# Nanobody design against a GST-like protein from Alphaproteobacteria

Target sequence: MIELYTWKTANCQKVNIALCEIGLPFRVHPIDLTRGEQKSADHLARNPNGKVPVVTDTETGITLFESGAILLYLANKARCLMPEGDAQKWRAIQWIFWQMAGLGPNAAQVIHFSNAPDGGEEALTRFRGELERLFGVLERELTGKSYLVEDYSMADISIWPWVSRFRRVGLELYDYPEIKRWYLAIADRPGVVDGVRLLQPEAEIAKP

Starting nanobody, numbered sequentially along the chain: EVQLVESGGGLVQAGGSLRLSCVASGITLSNAIMAWYRQPPGNERDWVATINRERTYYADSVKGRFTVSRDNAKNTLYLQMNSLEPEDTATYYCWDQVRLIWGQGTLVTVSS

This is the structural model for those sequences.
């Protein structure tokens, strides 16, 4: 049994979507970030970093945090959503790390400094500039491809929830036609709709 | 409103078979991740089986004896239970794994 400790964040949506795409048996444990539940003693015992998502696999006794590590674990357990060939597997892994180290953190800083009451304009300019560069990298990579690494994989699932925040980061997908095509194709997947609506049954996917 | 209604429970002798049904309304089962759980008397609900599209998963205690399936035309989930044992005595629940919705349950009693 997969015990999923999750919320509504982009990083949680990676794992929510992955589980809904795979259909492994799972139980949902909401960790309400608005109530600080990620800082509870029980949650800190599962994740010393005090964040979400977290997964416990009761079959293996393994508890994991870091959304990218969780995606790799689930793909290995279910034997799907990762390429089988070594070269393509490592390309999918590099895109997951690219998202976790670059895309996600820069998008989060843009959102943060966009809401800063007392300035942060230099910081916002820096992070938005890097975020635009990263969207350009993604745009070029998707040219002539349906998905990042041949077939739909955890690489796409890692990136898509952060791209879905395009309005919150002040970007327009019409400036990135390959990203827009890829985004809309993934948005139509039943597992993606279900994953987005986990804990949010009326949620709508943003339309570019 | 989503509703799940189980039926087909009853009394059966050890070694017997039983087929449970779960009729869904308010959702289309072909796109749903559906599961069976059971609650033995005085115990917690235990996971039994899950079905997602073409994939099925089973608890170790029921592998090879139980089969989960669905009929999309009837919007109905099934649990075929063979080689029943007294330890299979429980109330069986249908579960929508994403919407977090339980059925009312159906009692299965396996006599020795």
């Amino acid at each position: 049994m997969i015990e999923l400790y999750t919320w509504k964040t982009a990083n949680c949506q990676k794992v929510n979507i992955a589980l809904c795409e795979i259909g492994l048996p799972f139980r949902v444990h909401p960790i309400d970030l608005t109530r600080g539940e990620q800082k509870s003693a029980d949650h800190l015992a599962r994740n010393p970093n005090g964040k979400v998502p977290v997964v416990t696999d009761t079959e293996t006794g393994i508890t994991l945090f870091e959304s990218g590590a969780i995606l790799l674990y689930l793909a290995n357990k279910a034997r799907c959503l990762m390429p089988e060939g070594d070269a393509q597997k490592w390309r999918a892994i590099q895109w997951i790390f690219w998202q976790m180290a670059g895309l996600g953190p820069n998008a989060a800083q843009v959102i943060h400094f966009s809401n800063a009451p007392d300035g942060g304009e230099e910081a916002l300019t820096r992070f938005r500039g890097e975020l635009e560069r990263l969207f350009g990298v993604l745009e070029r990579e998707l040219t002539g491809k349906s998905y990042l690494v041949e077939d739909y994989s955890m690489a796409d699932i890692s990136i898509w929830p952060w791209v879905s925040r395009f309005r919150r980061v002040g970007l327009e997908l019409y400036d990135y036609p390959e990203i827009k095509r890829w985004y809309l194709a993934i948005a139509d997947r039943p597992g993606v709709v279900d994953g987005v609506r986990l804990l949010q049954p009326e949620a709508e996917i943003a339309k570019p | 409103e989503v509703q799940l209604v189980e039926s087909g429970g009853g009394l059966v002798q050890a070694g017997g078979s039983l087929r449970l049904s779960c009729v869904a309304s308010g959702i289309t089962l072909s796109n749903a991740i559906m599961a069976w759980y059971r609650q033995p008397p005085g115990n917690e609900r235990d996971w039994v089986a899950t079905i997602n599209r073409e994939r099925t998963y089973y608890a170790d205690s029921v592998k090879g004896r139980f089969t989960v399936s669905r009929d999309n035309a009837k919007n109905t989930l099934y649990l075929q239970m063979n080689s029943l044992e007294p330890e299979d005595t429980a109330t069986y629940y249908c579960w929508d794994q994403v919407r977090l919705i339980w059925g009312q349950g159906t009692l299965v009693t396996v006599s020795s």

All structures and outcomes here come from computational prediction, and real binding may differ.

## The CDR loops around target residues 20–28

Once Y57M/Q97V/L100G is made, the predicted interaction is badly undermined. In the starting binder, Tyr57 lies against target Gly23, Leu24 and Pro25, Gln97 hydrogen-bonds to the target's Leu24 backbone, and Leu100 touches target Val28. The variant has no reliable binding position. Valine cannot make that side-chain bond and glycine has no side chain to pack, but either loss, or the missing ring, could be responsible.

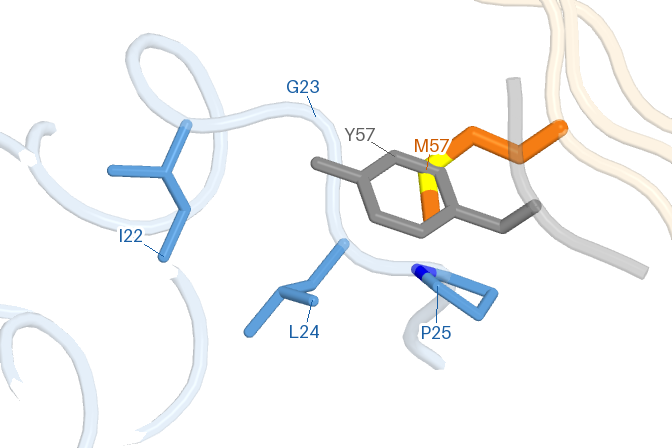
Y57M beside target Ile22, Gly23, Leu24 and Pro25, with the old side chain gray, the new one orange and target residues blue. Each close-up shows one of several predicted models, with close polar atoms joined by dashes; a bond that most other predictions lack is treated as absent in the text.

The complex with A32R/R53Y is likely far looser than with the parent, still the starting design. Binder Ala32 has no consistent contact, and Arg53 only grazes target Cys20, Glu21, Pro190 and Gly191. The variant cannot be placed with confidence, and such faint contacts do not explain why.

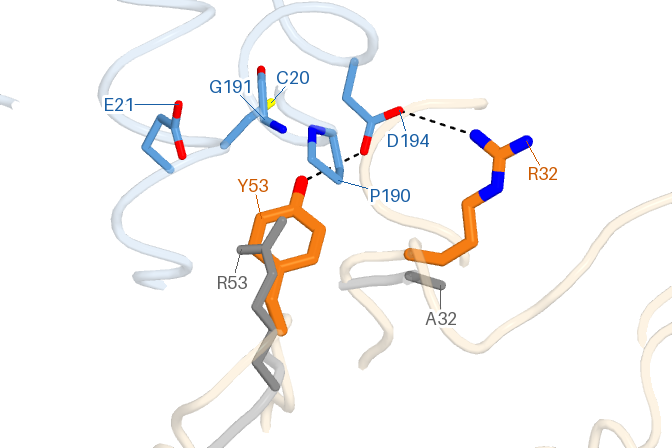
R53Y and A32R near target Cys20, Glu21, Pro190, Gly191 and Asp194.

Upon N31T/I33L/Y57H, the complex is predicted to form much more readily, and this becomes the parent. Where binder Asn31 brushed target Asp194, Thr31 rests on target Pro190. Leu33 keeps isoleucine's contact with target Cys20 and adds Gly23. His57 trades target Pro25 for Ile22 and hydrogen-bonds to its backbone, plausibly because the compact ring puts a polar nitrogen within reach.

Binder Glu54 also gains a salt bridge to target Arg189, though it now sits near the like-charged Glu21, and binder Gln97 loses its bond to target Leu24. No single swap can take the credit.

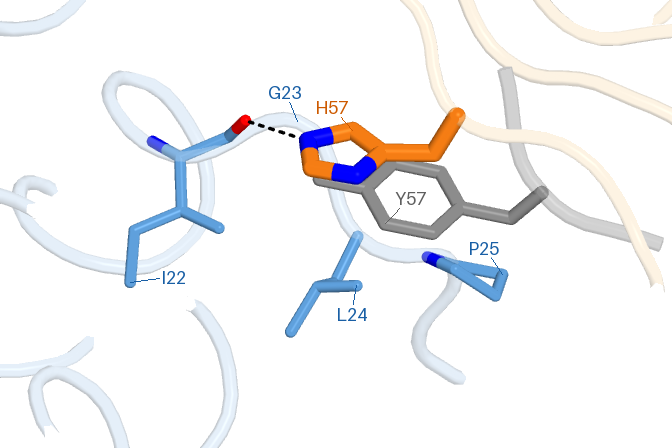
Y57H with target Ile22, Gly23, Leu24 and Pro25.

For L33V/R55T, the computed call on binding is strongly unfavorable. The parent's Leu33 covers target Cys20 and Gly23, while its Arg55 hydrogen-bonds to the target's Glu21 backbone and leans on Cys80. Both replacements are shorter and branch close to the backbone, so they may fall short of these partners. No dependable complex emerges.

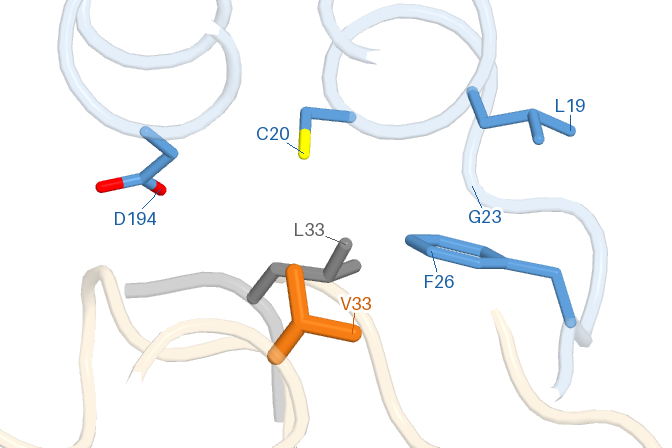
L33V among target Leu19, Cys20, Gly23, Phe26 and Asp194.

What H57M produces is much weaker predicted binding. Methionine still touches target Gly23 and Leu24 but loses histidine's packing and hydrogen bond at Ile22. Binder Asn52 and Arg55 also lose their bonds to the target's Glu21 backbone, and binder Thr31 leaves target Pro190. A new backbone bond from binder Arg45 to target Arg27 does not compensate. This lone swap suggests that His57 helps seat the surrounding CDR2 loop.

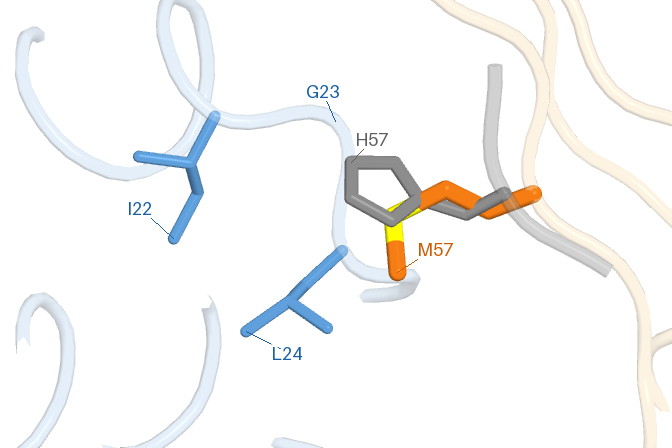
H57M against target Ile22, Gly23 and Leu24.

With T31V/R55V/V98K in place, the modelled interaction is severely weakened. In the parent, Thr31 meets target Pro190, Arg55 bonds to the target's Glu21 backbone, and Val98 sits against target Asp194. Lysine might seem a good match for that aspartate, but target Arg197 is also nearby, and Val55 cannot replace arginine's hydrogen bond. The variant's placement is too uncertain to test either explanation.

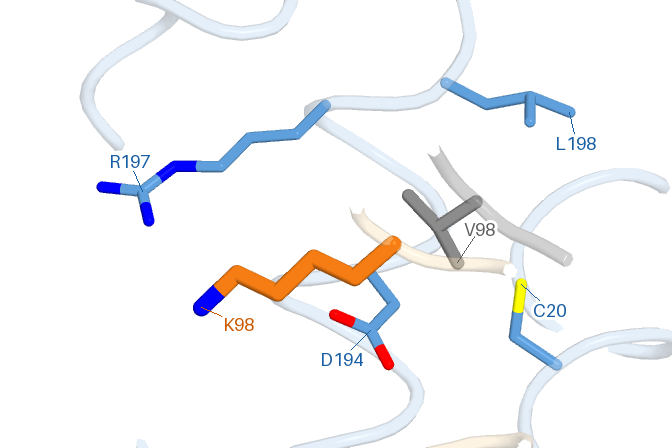
V98K laid onto the parent's pose, near target Cys20, Asp194, Arg197 and Leu198.

The binder bearing T50N/E54D/L100D likely forms a far looser complex than the parent and has no convincing position on the target. Binder Thr50 had touched target Gly23, Glu54 had paired with target Arg189, and Leu100 had met target Val28. Asp54 keeps the charge with less reach, while Asp100 offers a carboxylate to a nonpolar partner, which is probably costly.

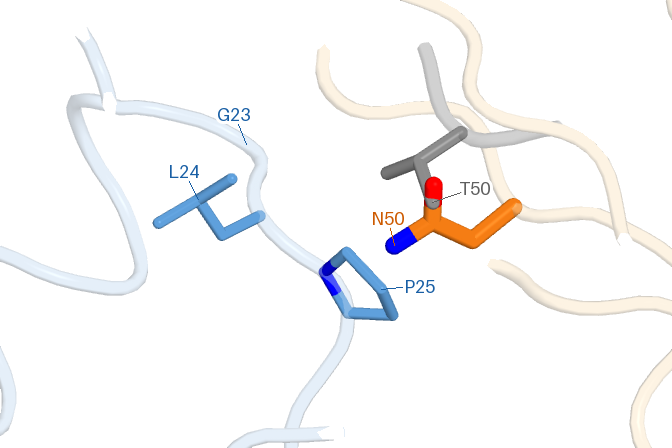
T50N next to target Gly23, Leu24 and Pro25.

Upon L33P/E54K/H57F, the complex is expected to form far less readily. Proline constrains the backbone where binder Leu33 covered target Cys20 and Gly23. Lys54 could suit target Glu21 but reverses the charge facing Arg189, and Phe57 lacks the nitrogen for histidine's bond to the target's Ile22 backbone. Without a trustworthy structure, these possible costs cannot be separated.

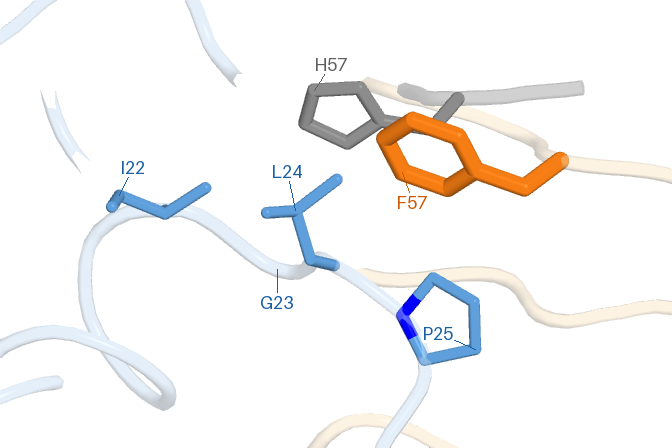
H57F alongside target Ile22, Gly23, Leu24 and Pro25.

## CDR1 and the surface around target Asp194

The predicted effect of A32R alone is favorable, and it is carried forward. Binder Ala32 had no regular partner, and arginine only skims target Asp194. The larger changes are nearby: the backbone of binder Leu33 now hydrogen-bonds to Asp194, and binder Val98 and Arg99 gain packing on target Arg197 and Pro201, respectively. Framework Tyr37 loses target Met1. The benefit therefore looks indirect, perhaps a slight reseating of the loops.

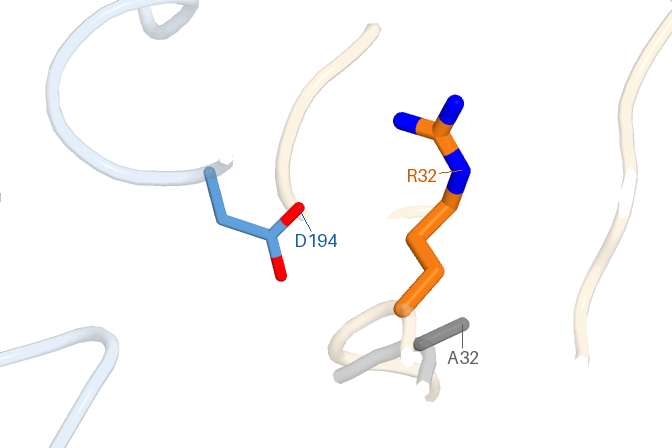
A32R and target Asp194.

H57Y produces far weaker modelled binding. It restores the starting residue in place of the histidine that touches target Gly23 and Leu24 and bonds to the Ile22 backbone, and the binder no longer settles into a clear position. Tyrosine can donate a hydrogen bond too, but its hydroxyl lies farther out, so geometry probably matters here.

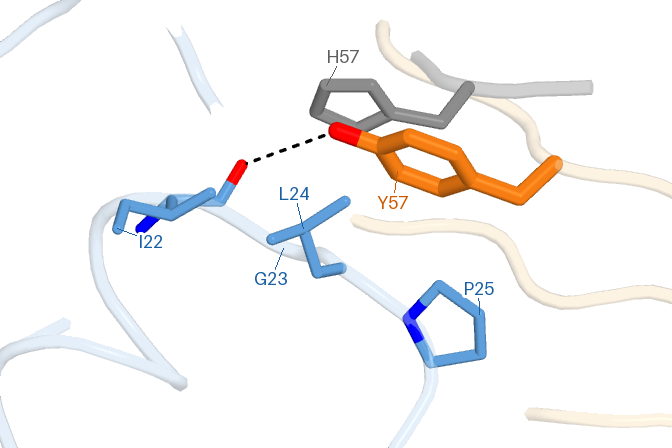
H57Y beside target Ile22, Gly23, Leu24 and Pro25.

Once L33H/L100I is made, the predicted interaction is greatly undermined, leaving no credible arrangement. Histidine brings a polar, rigid ring to where binder Leu33 fits against target Cys20 and Gly23. Ile100 stays hydrophobic but branches differently from the leucine touching target Val28. The first swap is the more drastic, though neither is isolated.

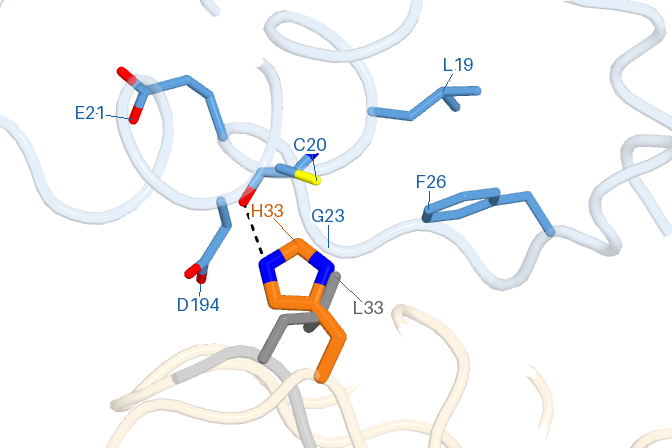
L33H surrounded by target Leu19, Cys20, Glu21, Gly23, Phe26 and Asp194.

The complex with R32A/R99F is likely much looser than with the parent. Binder Arg32 only brushes target Asp194, but removing it undoes the earlier beneficial swap. Phe99 gives up arginine's salt bridge to target Glu202 and puts a bulky ring by Pro201. The model cannot position this variant reliably, and either change may contribute.

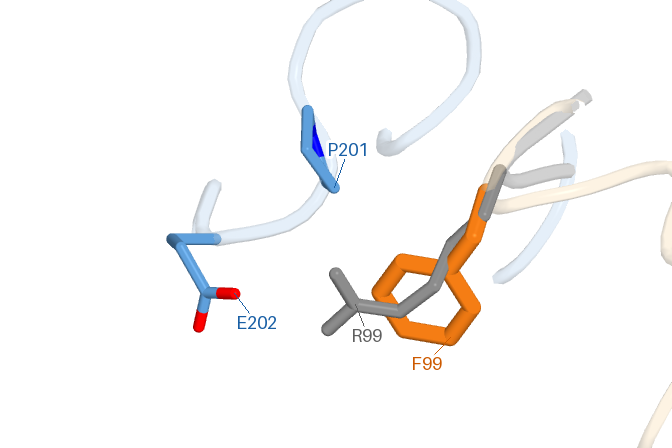
R99F laid onto the parent's pose, beside target Pro201 and Glu202.

## The loops near target Glu21 and Pro190

Upon R53Y/R99I, the complex is predicted to form more readily, giving a new parent. Binder Arg53 simply rested on target Pro190. Tyr53 packs against both Pro190 and Glu21 and hydrogen-bonds to Glu21 and Arg189, a good use of a flat ring with a polar tip. Ile99 keeps the contact with target Pro201.

The salt bridges from binder Arg99 to target Glu202 and from binder Glu54 to target Arg189 both disappear, so neither seems essential. Tyr53 is the likelier contributor, but the swaps come together. Context also appears to matter: A32R and R53Y fared very poorly on the starting design, yet both now belong to the parent.

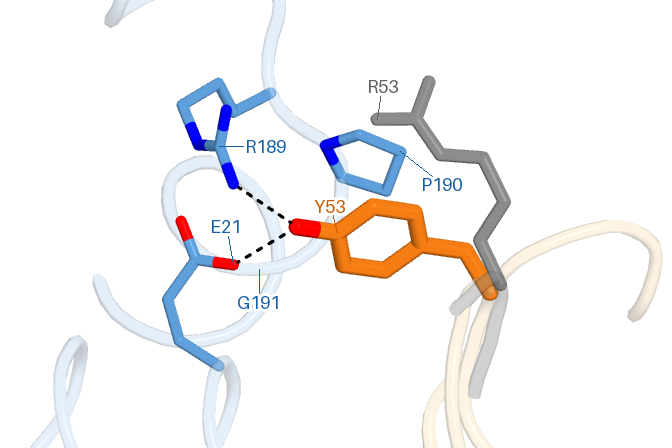
R53Y with target Glu21, Arg189, Pro190 and Gly191.

For T31N/R32S, the computed verdict on binding is unfavorable. Binder Asn31 still touches target Pro190, as threonine did. Ser32 just grazes target Asp194 and removes the parent's close approach between Arg32 and the like-charged target Arg197. That ought to relieve repulsion, so the contacts do not account for the decline.

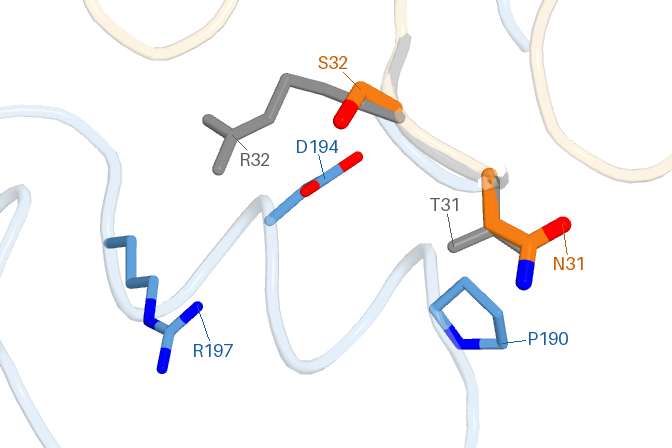
T31N and R32S near target Pro190, Asp194 and Arg197.

What R32Y produces is far weaker predicted binding. It also removes the binder's positive charge beside target Arg197, yet no well-defined complex remains. Arginine may support the loop's shape in a way the substitutes do not, although its direct contacts cannot establish that.

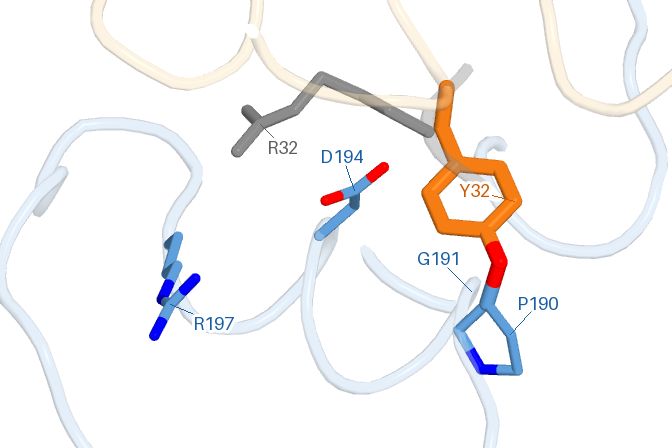
R32Y near target Pro190, Gly191, Asp194 and Arg197.

With N52Y in place, the modelled interaction is severely undermined. The small amide of binder Asn52 hydrogen-bonds to the backbone of target Cys20 and Glu21. A tyrosine probably cannot fit that closely or reproduce those bonds, and this swap alone is enough to leave the binding position unresolved.

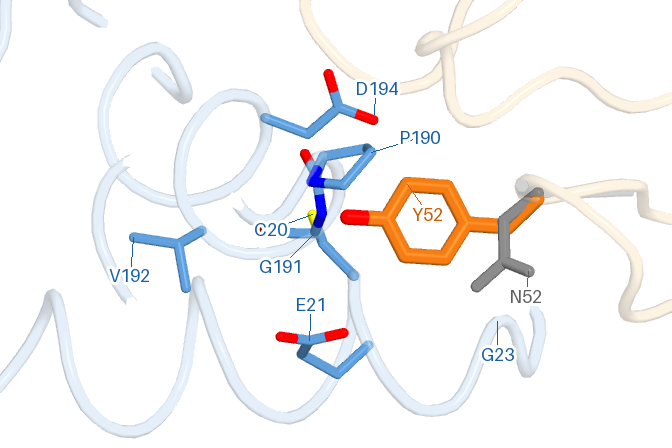
N52Y laid onto the parent's pose, with target Cys20, Glu21, Gly23, Pro190 and Asp194.

The binder carrying T50I/R55S/L100M likely forms a much looser complex, with no secure placement. Ile50 adds bulk where threonine meets target Gly23, and Met100 reshapes leucine's contact with target Val28. Ser55 is probably too short to copy arginine's reach to the target's Glu21 backbone and Cys80. That fits the other short replacements for Arg55, though each came with additional swaps.

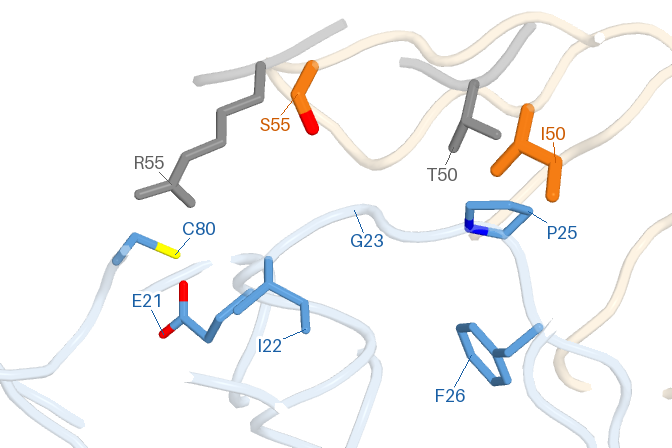
R55S and T50I near target Glu21, Ile22, Gly23, Pro25, Phe26 and Cys80.

Upon N52Y/E54P/V98F, the complex is expected to form far less readily, and its geometry is uncertain. The binder again gives up Asn52, with its bonds to the backbone of target Cys20 and Glu21. Pro54 replaces a glutamate that hardly reaches target Arg189, and Phe98 enlarges the valine lying against target Asp194 and Arg197. Since N52Y is so damaging alone, this says little about the other two swaps.

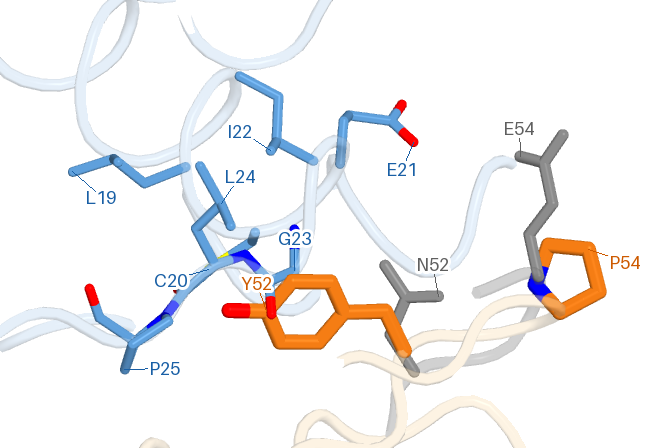
N52Y and E54P laid onto the parent's pose, along target residues Leu19 to Pro25.

## The whole interface

The best design carries N31T/A32R/I33L/R53Y/Y57H/R99I. It is predicted to bind far better than the start, with a confidently modelled interface.

Final sequence: EVQLVESGGGLVQAGGSLRLSCVASGITLSTRLMAWYRQPPGNERDWVATINYERTHYADSVKGRFTVSRDNAKNTLYLQMNSLEPEDTATYYCWDQVILIWGQGTLVTVSS

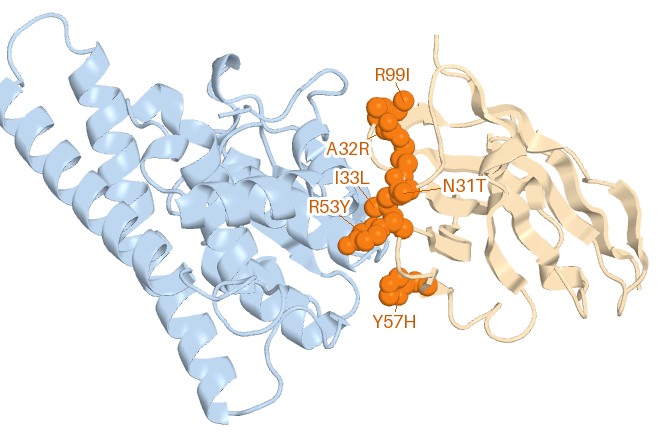
The final complex, with the target pale blue, the binder pale orange and side chains that differ from the start as orange spheres.

The predictions favor a binder that hydrogen-bonds to the exposed backbone of target Cys20, Glu21 and Ile22. In CDR2, that means a small amide at 52, a compact polar ring at 57 and probably a long arginine at 55. Single swaps give the firmest support to Asn52 and His57. Tyr53 appears well suited to linking target Glu21 with Arg189 and Pro190.

Around this core, the model favors modestly sized packing residues: binder Leu33 on target Cys20, Gly23 and Phe26, Thr31 on Pro190, Thr50 on Gly23, Val98 on Asp194 and Arg197, Ile99 on Pro201, and Leu100 on Val28. Binder Gln97 bonds to the target's Phe26 backbone, and framework Trp47 covers target Pro25. The evidence here comes from combined swaps and modelled contacts. Binder Arg32 is preferred despite the neighboring positive charge.

The predictions argue against tyrosine at binder positions 32 and 52, methionine or tyrosine at 57 and, less certainly, shortening 55 or replacing the leucines at 33 and 100. They favor close fit and backbone hydrogen bonds over preserving every salt bridge.